The starting design is an antibody Fv modelled against an anti-sigma factor antagonist from Streptomycetaceae, with both variable domains resting on a largely helical patch of the target. All structures and effects described here come from computational prediction rather than measurement, and real binding may differ.

Target: MDRQTADSTNRGRLQVTARTEGRSEVVTAAGELDHHTADLLRVPLDEALEQGRSRLVIDCSRLEFCDSTGLNVLLGARLKADAAGGGVHLAGMLPVVARVFEITGADAVFTVHESLEEALAD

Starting design: VH: QLQLQESGPGLVKPSETLTLTCTVSGGSISSDDFDGVWIRQPPGKGLEWIGHIYLEGMINYNPSLKSRVTVSVDTSKNQFSLKLNSVAATDTALYYCARPSPTTSGSAFAIWGQGTLVTVSS VL: QSALTQPASVSGSPGQSITISCTGTSSDTGFLVYVSWYQQHPGKAPELMIYKASKRPSGVSDRFSGSKSGNTASLTISGLQAEDEADYYCSSIIDIGVRVFGGGTKLTVL

Computed backbone of the complex, before any changes:
Amino acid sequence: MDRQTADSTNRGRLQVTARTEGRSEVVTAAGELDHHTADLLRVPLDEALEQGRSRLVIDCSRLEFCDSTGLNVLLGARLKADAAGGGVHLAGMLPVVARVFEITGADAVFTVHESLEEALAD
Amino acid sequence: QLQLQESGPGLVKPSETLTLTCTVSGGSISSDDFDGVWIRQPPGKGLEWIGHIYLEGMINYNPSLKSRVTVSVDTSKNQFSLKLNSVAATDTALYYCARPSPTTSGSAFAIWGQGTLVTVSS
Amino acid sequence: QSALTQPASVSGSPGQSITISCTGTSSDTGFLVYVSWYQQHPGKAPELMIYKASKRPSGVSDRFSGSKSGNTASLTISGLQAEDEADYYCSSIIDIGVRVFGGGTKLTVL
């Protein structure tokens, strides 16, 4: 099936995994977050929120690219998480992504940590 | 030391397209390190942010100008450019290019060109 | 009207302190983001005086200081000197990816 073949054939694709860690839902995004891949991140975030997990931690340590569509996914998740009494935490952004956040001011609306360990200890 | 110099026509007729170029000297533009801003100032009036192009062609525009404006970069010429379509008398202004320094990063514009006056008149 | 409101003019005498305010309206962020202040003398390009609300670039006198509380930022100039007479602009990100300038304040040194 195309789904399994697609997972194995394109190093530029976004890989998203999720796990529960204490009171947080940790969602790891690896690769490129853009208009083509945005739903791969949006869906797990929405599922965590629907299950009542409102403290979302995005592990960005392997996120190599983020465009305006990717920013909108994260902002949408923040709105939903905030409304549920939680929030969105970003951990370990690489320099290129961190620069996008700084130039747009997006880093001011999230809680940003230098590492996943720091985000989980908060 | 980086320096910025605006160039382009001093006079443009109404309904035509204004094209301005900012030449960067004292350093190279690359897709990974690019950062360029356009700002204008009508005579006797305040500053107006036009748009910001950075990284690999990421762009943010002033929403009030977005339908008429394009900002672009040419790394081979060490330049970035502004096109403003369908100009009117209200587009008469001193046009500046600018960018952040390493210290300010994306938070502010530390390096400015001298400005170039563009008059829109028939 | 600008999303950032500054007084049109302020004045002071040499040696005094003056404060210029910059007040925003609501936005995606709900507060001012990455406030910066620019000084512009007649016929010259703007010069950055304050970034990130309160930091000074190298070469800017410590007579210039900035602060921010919620939707209001302030630029304070102490020990006012004749050469401080200029136009002053604040700038902030008001929506993600959208930066604006305030309308400007003319400082007159009497």

Numbering is sequential along each chain; binder residues are marked VH or VL, and unmarked residues belong to the target. In CDR-H2, VH His52, Tyr54, Leu55 and Met58 together cover target residues Asp67, Val96, Arg99, Val100 and Ile103. Glu102 takes a hydrogen bond from VH Ser105 and forms a salt bridge with VL Lys52. CDR-L1 and CDR-L3 lie along the adjoining stretch from Thr104 to Val109, with VL Ile96 also reaching Leu75.

## VH H52F and VL I96R

The first candidate combines VH H52F with VL I96R and ranks far lower than the starting design. Originally, VH His52 lies against Ile103, and VL Ile96 sits among Leu75, Ala106 and Val109. The candidate cannot be placed reliably, so its contacts are unknown. A charged arginine probably suits that nonpolar patch poorly, although either substitution could be responsible.

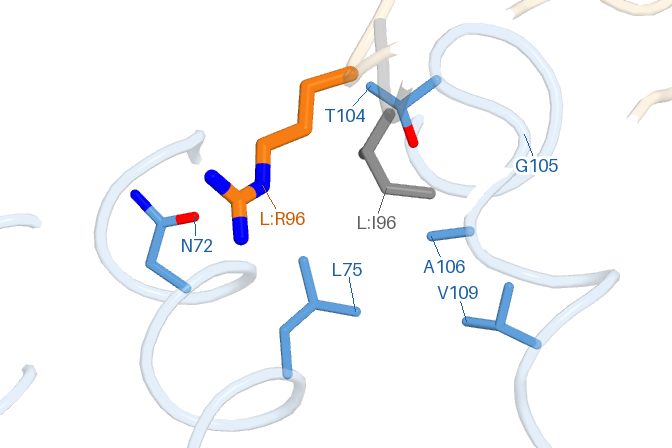
VL I96R near target Leu75, Ala106 and Val109, with the old side chain in gray, the new one in orange and target residues in blue. Only one of the repeated predictions is pictured each time, with dashes for its possible hydrogen bonds; the discussion ignores those that don't recur across predictions.

## VH Y54G and L55Y

Together, VH Y54G and L55Y are predicted to impair binding severely. In the starting design, VH Tyr54 covers Val100 and Ile103, while VH Leu55 meets Val96 and Arg99. No dependable arrangement emerges for the candidate. Glycine removes the ring and loosens the backbone, and a tyrosine one position along apparently does not compensate.

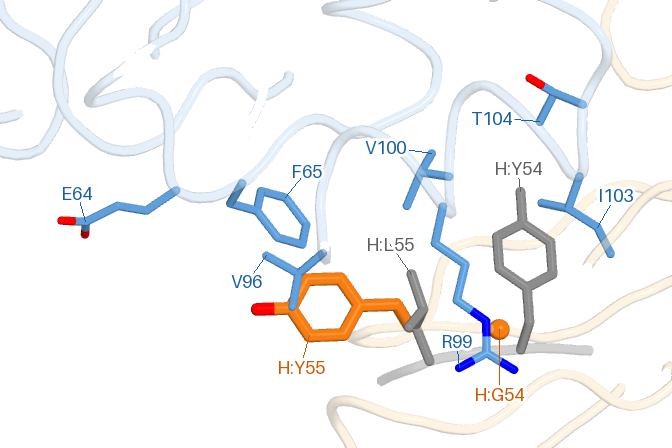
VH Y54G and L55Y beside target Val96, Arg99, Val100 and Ile103.

## VH F34D and L55R

The predicted effect of VH F34D with L55R is strongly negative. VH Phe34 only grazes Arg99 beforehand, whereas VH Leu55 rests on both Arg99 and Val96. The new binding geometry is uncertain. An arginine could repel Arg99, and losing the phenylalanine could unsettle CDR-H1, but these possibilities cannot be separated.

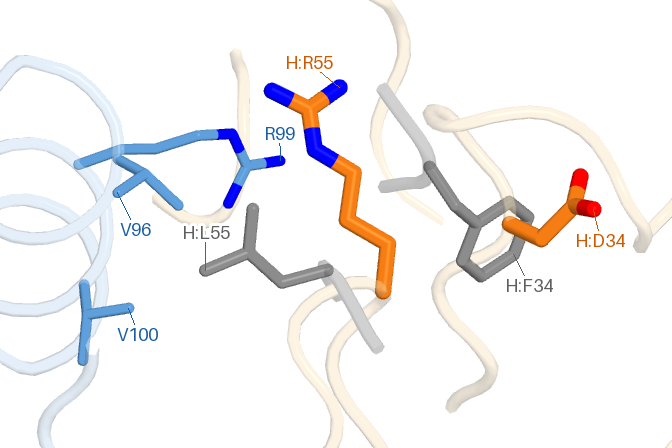
VH F34D and L55R with target Val96, Arg99 and Val100.

## VH G106N and VL I96G

With VH G106N and VL I96G, predicted affinity decreases sharply. VH Gly106 has only marginal contact with Glu102 and Ile103, and the candidate is too poorly positioned to show what asparagine does there. Removing the VL Ile96 side chain from Leu75, Ala106 and Val109 is a plausible cost, though it is not tested alone.

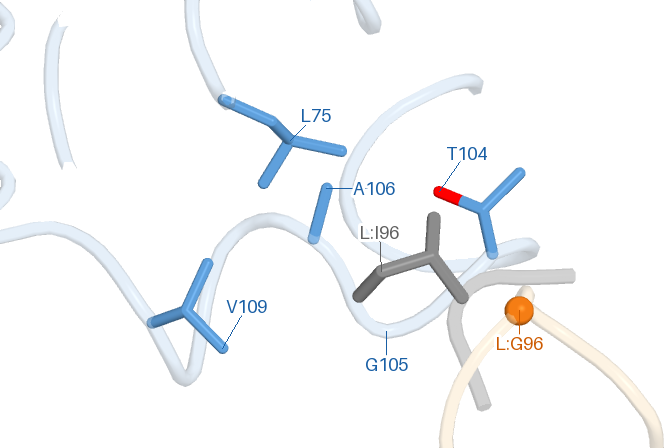
VL I96G laid onto the earlier design's pose, near target Leu75, Ala106 and Val109.

## VH S105K

The single substitution VH S105K is computed to be highly unfavorable. The serine forms a hydrogen bond with Glu102, while the lysine variant yields no trustworthy complex. Lysine might seem a natural partner for glutamate, but the result suggests that a short hydroxyl side chain fits where a long, charged one does not.

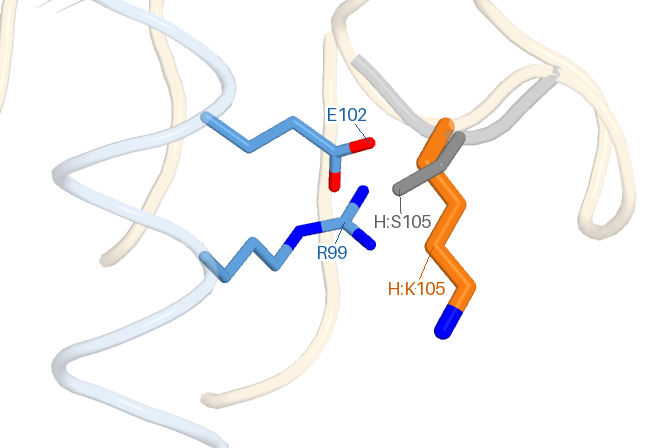
VH S105K superimposed on the earlier design's pose, with target Arg99 and Glu102.

## VH G106R

The single substitution VH G106R is predicted to improve binding, and this candidate replaces the starting design as the best design so far. Where glycine scarcely reaches the target, arginine lies against Arg99, Glu102 and Ile103 and makes a backbone hydrogen bond to Glu102. The added contact seems to outweigh both the nearby like charge of Arg99 and the loss of the salt bridge between VL Lys52 and Glu102.

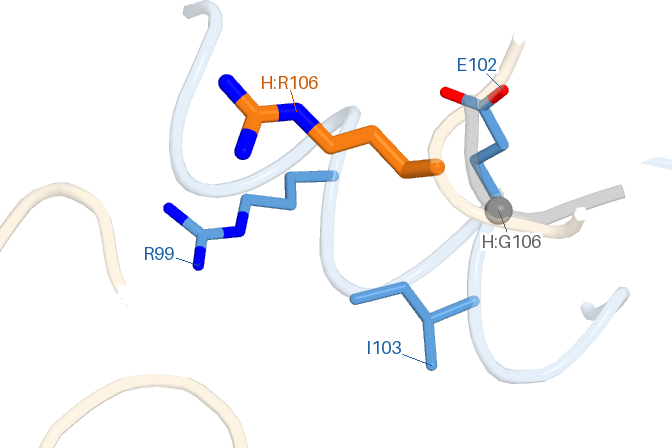
VH G106R with target Arg99, Glu102 and Ile103.

## VL D95S

VL D95S leaves predicted affinity essentially unchanged and is not carried forward. Aspartate and serine both merely brush Thr104, which suggests that the charge at this peripheral position matters little.

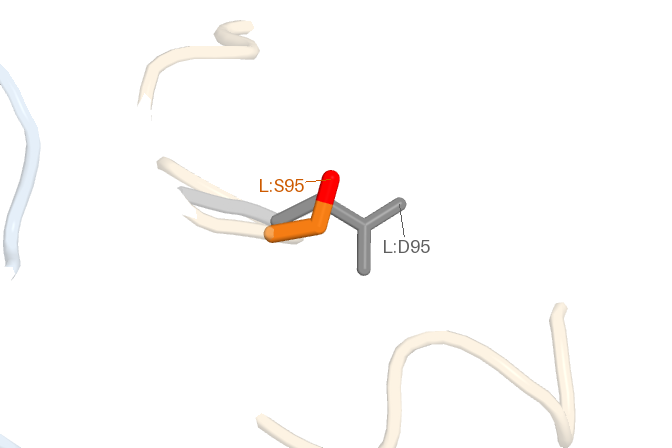
VL D95S, with no target residue close enough to be drawn.

## VH D33R and D35W

A candidate carrying VH D33R and D35W ranks far below the best design so far. In that design, both of these CDR-H1 aspartates form salt bridges with Arg99. Afterwards, VH Arg33 only skims Phe65 and Val96, and VH Trp35 leans on Ile103. VH Met58 gains contact with Thr104, but other losses include the backbone hydrogen bond from VH Phe34 to Arg99. New packing appears to be a poor exchange for the polar network around Arg99.

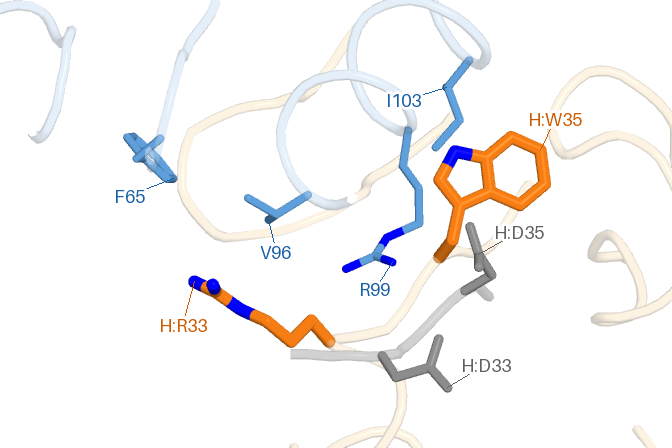
VH D33R and D35W among target Phe65, Val96, Arg99 and Ile103.

## VH D35E and R106V

Predicted affinity decreases when VH D35E accompanies R106V. Glutamate keeps the charge of VH Asp35 but not its salt bridge to Arg99, and the bridge from VH Asp33 gives way to a backbone hydrogen bond. VH Val106 still meets Glu102, but lacks the arginine's hydrogen bond and its reach to Arg99 and Ile103. Side-chain length may therefore matter at both positions.

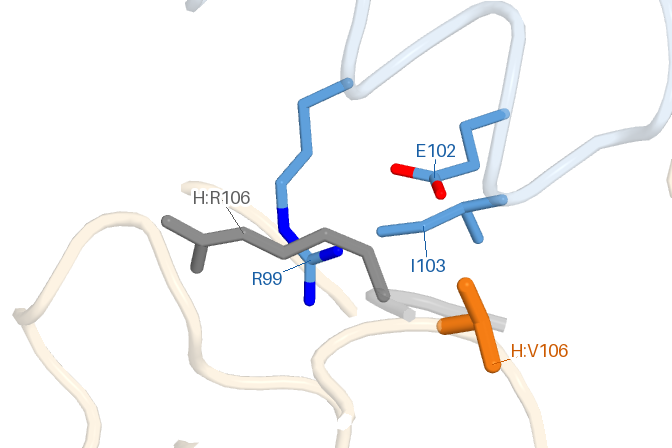
VH R106V beside target Arg99, Glu102 and Ile103.

## VH D33L and L55F

Pairing VH D33L with L55F has a large negative predicted effect. In the best design so far, VH Asp33 pairs with Arg99 and VH Leu55 contacts Val96. Leucine cannot form that salt bridge, and phenylalanine may crowd its neighbours, but the modelled complex is too uncertain to confirm either explanation.

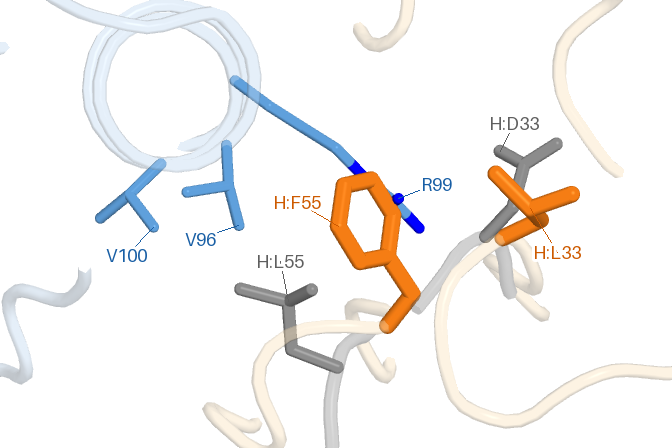
VH D33L and L55F laid onto the earlier design's pose, near target Val96, Arg99 and Val100.

## VH R106Y and S107T

Pairing VH R106Y with S107T has a positive predicted effect, making this candidate the best design so far. VH Tyr106 keeps the contacts with Arg99, Glu102 and Ile103, including the backbone hydrogen bond to Glu102, without placing a positive charge beside Arg99. VH Thr107, larger than serine by a methyl group, settles against Glu102 and Ile103, which the serine hardly reaches. A backbone hydrogen bond from VH Asp32 to Arg99 is lost. Reduced repulsion, closer packing or both could explain the gain.

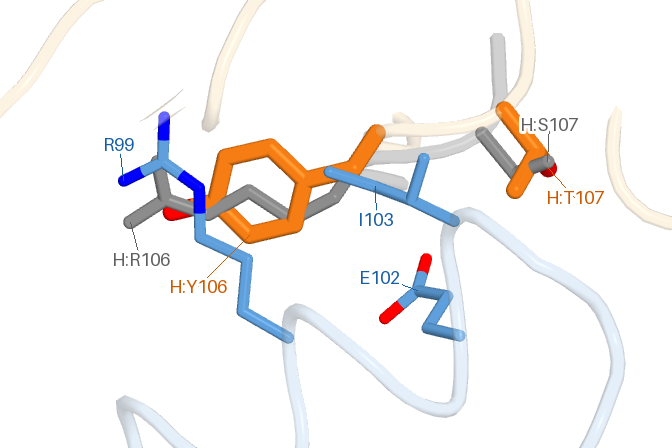
VH R106Y and S107T with target Arg99, Glu102 and Ile103.

## VH Y54I

On its own, VH Y54I causes a steep decrease in predicted affinity. The tyrosine spans Val100 and Ile103, whereas isoleucine makes only glancing contact with Arg99. VH Leu55 also leaves Arg99, while VH Glu56 comes to rest on Phe65. Hydrophobic character alone appears insufficient here, and the reach and flat face of the ring probably matter.

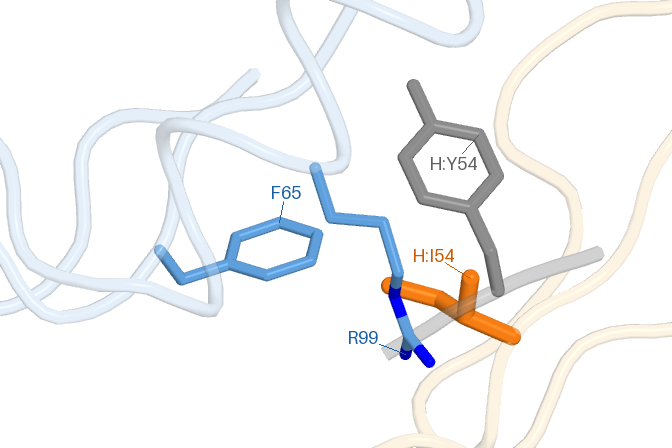
VH Y54I near target Phe65 and Arg99, with the old binder laid onto the new pose.

## VL I96T

VL I96T ranks lower than the best design so far. Threonine retains Leu75 and Ala106 and picks up Thr104, but no longer reaches Val109; elsewhere, VH Thr107 loses its packing against Ile103. A smaller, more polar side chain seems to fill this hydrophobic patch less well, consistent with the earlier candidates carrying arginine or glycine here.

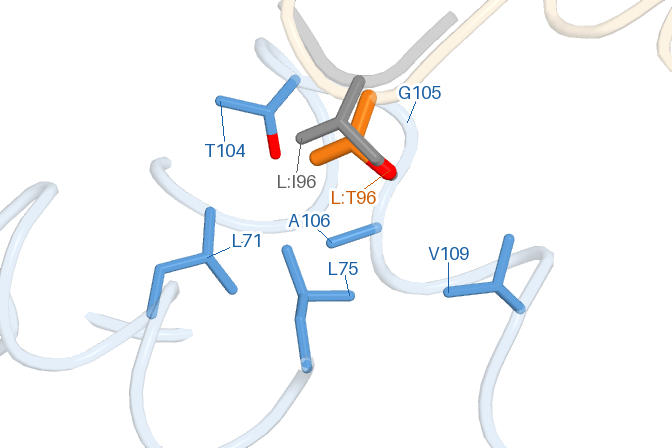
VL I96T among target Leu75, Thr104, Ala106 and Val109.

## VH Y54T and L55F

The combination of VH Y54T and L55F is computed to be unfavorable. VH Phe55 lies on Arg99 as the leucine does, but VH Thr54 gives up Val100 and only lightly touches Arg99 and Ile103. Arg99 gains a salt bridge with VH Glu56 while losing its bridge with VH Asp33 and its backbone hydrogen bond with VH Phe34. Once again, a neighbouring ring does not seem to replace VH Tyr54.

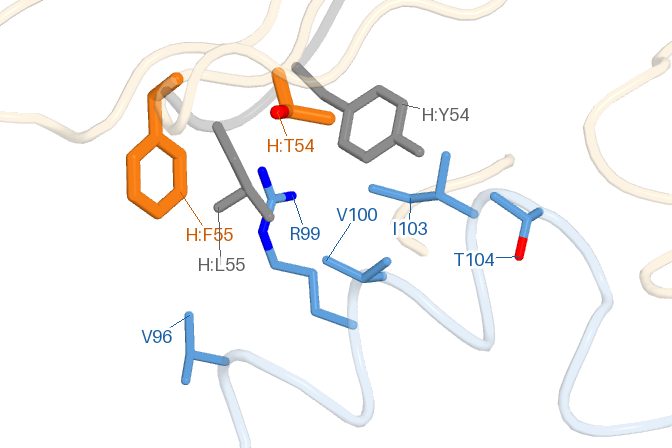
VH Y54T and L55F beside target Val96, Arg99, Val100 and Ile103.

## VH L55I and VL Y34L

VH L55I with VL Y34L is predicted to impair binding greatly. VL Tyr34 lies across Glu102, Gly105 and Asp107 and forms a hydrogen bond with Asp107; leucine has no hydroxyl and contacts Gly105 and Ala108. VH Ile55 keeps little of the original contact with Arg99. The Fv shifts, bringing VL Asp28 to Arg78 and Leu79 while separating VH Phe34 and VH Asp35 from Arg99, and VH His52 from Ile103. Either substitution could drive this movement.

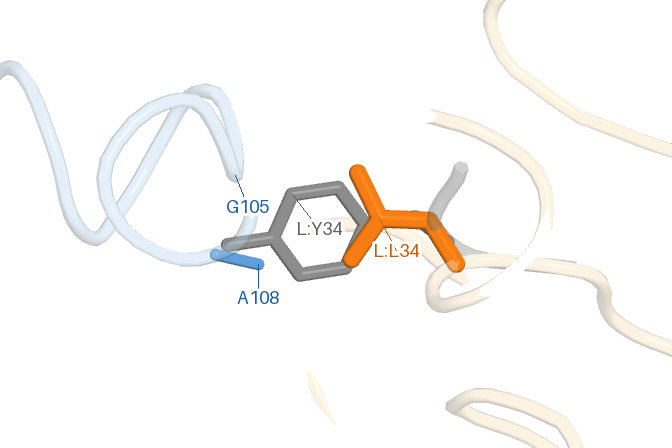
VL Y34L near target Gly105 and Ala108, with the old binder laid onto the new pose.

## VH Y54I and L55P

Introducing VH Y54I with L55P gives a candidate that ranks lower than the best design so far. The tyrosine's packing on Val100 and Ile103 is reduced to faint contact with Arg99 and Ile103, and proline, unlike leucine, has no stable target partner. VH Asp33 and VH Asp35 lose their salt bridges to Arg99, although VH Asp32 and VH Asn60 gain hydrogen bonds to the target. The contacts do not clearly explain why the penalty is milder than for VH Y54I alone.

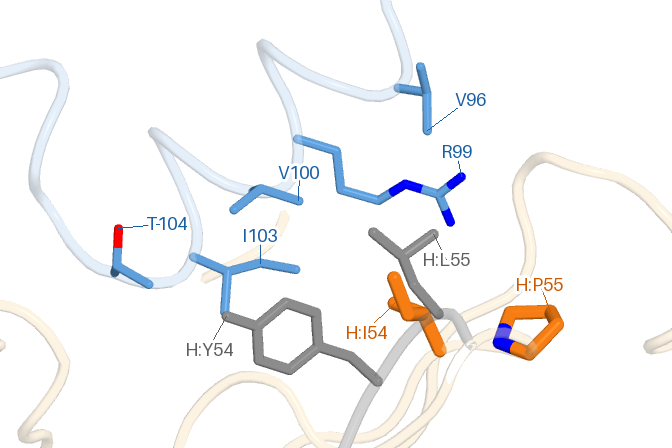
VH Y54I and L55P with target Val96, Arg99, Val100 and Ile103.

## The resulting design and the target's preferences

The best design overall carries VH G106Y and S107T relative to the start. It ranks far higher than the starting design, and its interface is predicted with moderate confidence.

Final design: VH: QLQLQESGPGLVKPSETLTLTCTVSGGSISSDDFDGVWIRQPPGKGLEWIGHIYLEGMINYNPSLKSRVTVSVDTSKNQFSLKLNSVAATDTALYYCARPSPTTSYTAFAIWGQGTLVTVSS VL: QSALTQPASVSGSPGQSITISCTGTSSDTGFLVYVSWYQQHPGKAPELMIYKASKRPSGVSDRFSGSKSGNTASLTISGLQAEDEADYYCSSIIDIGVRVFGGGTKLTVL

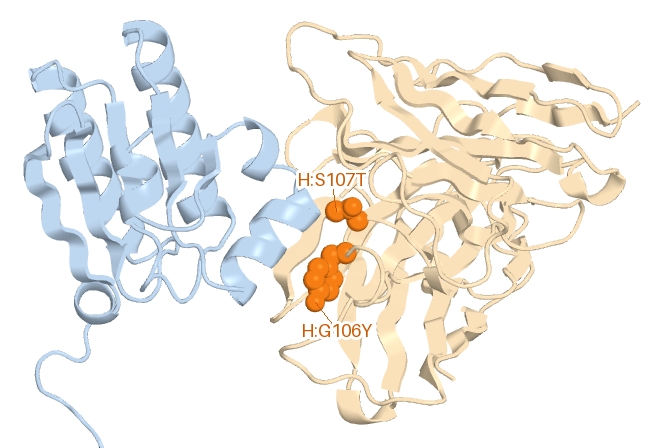
The whole final complex, with the target in pale blue, the binder in pale orange and the side chains that differ from the start as orange spheres.

The predictions favor a binder that surrounds Arg99 with short acidic side chains, as VH Asp33 and VH Asp35 do, and covers Val100 and Ile103 with an aromatic ring at VH 54, flanked by VH His52, Leu55 and Met58. In CDR-H3, they favor a small hydrogen-bonding residue at VH 105 for Glu102 and a large side chain at VH 106 spanning Arg99, Glu102 and Ile103, with the VH Tyr106 and VH Thr107 pair ranking highest. On the VL side, they favor isoleucine at VL 96 against Leu75, Ala106 and Val109, and probably tyrosine at VL 34 for its hydrogen bond to Asp107. The support for that tyrosine and for the aspartates comes only from paired substitutions.

The same predictions argue against removing the ring at VH 54, placing lysine at VH 105, or making VL 96 smaller or more polar. They also discourage giving up the salt bridges from CDR-H1 to Arg99, since new contacts elsewhere make up for that loss in none of these candidates.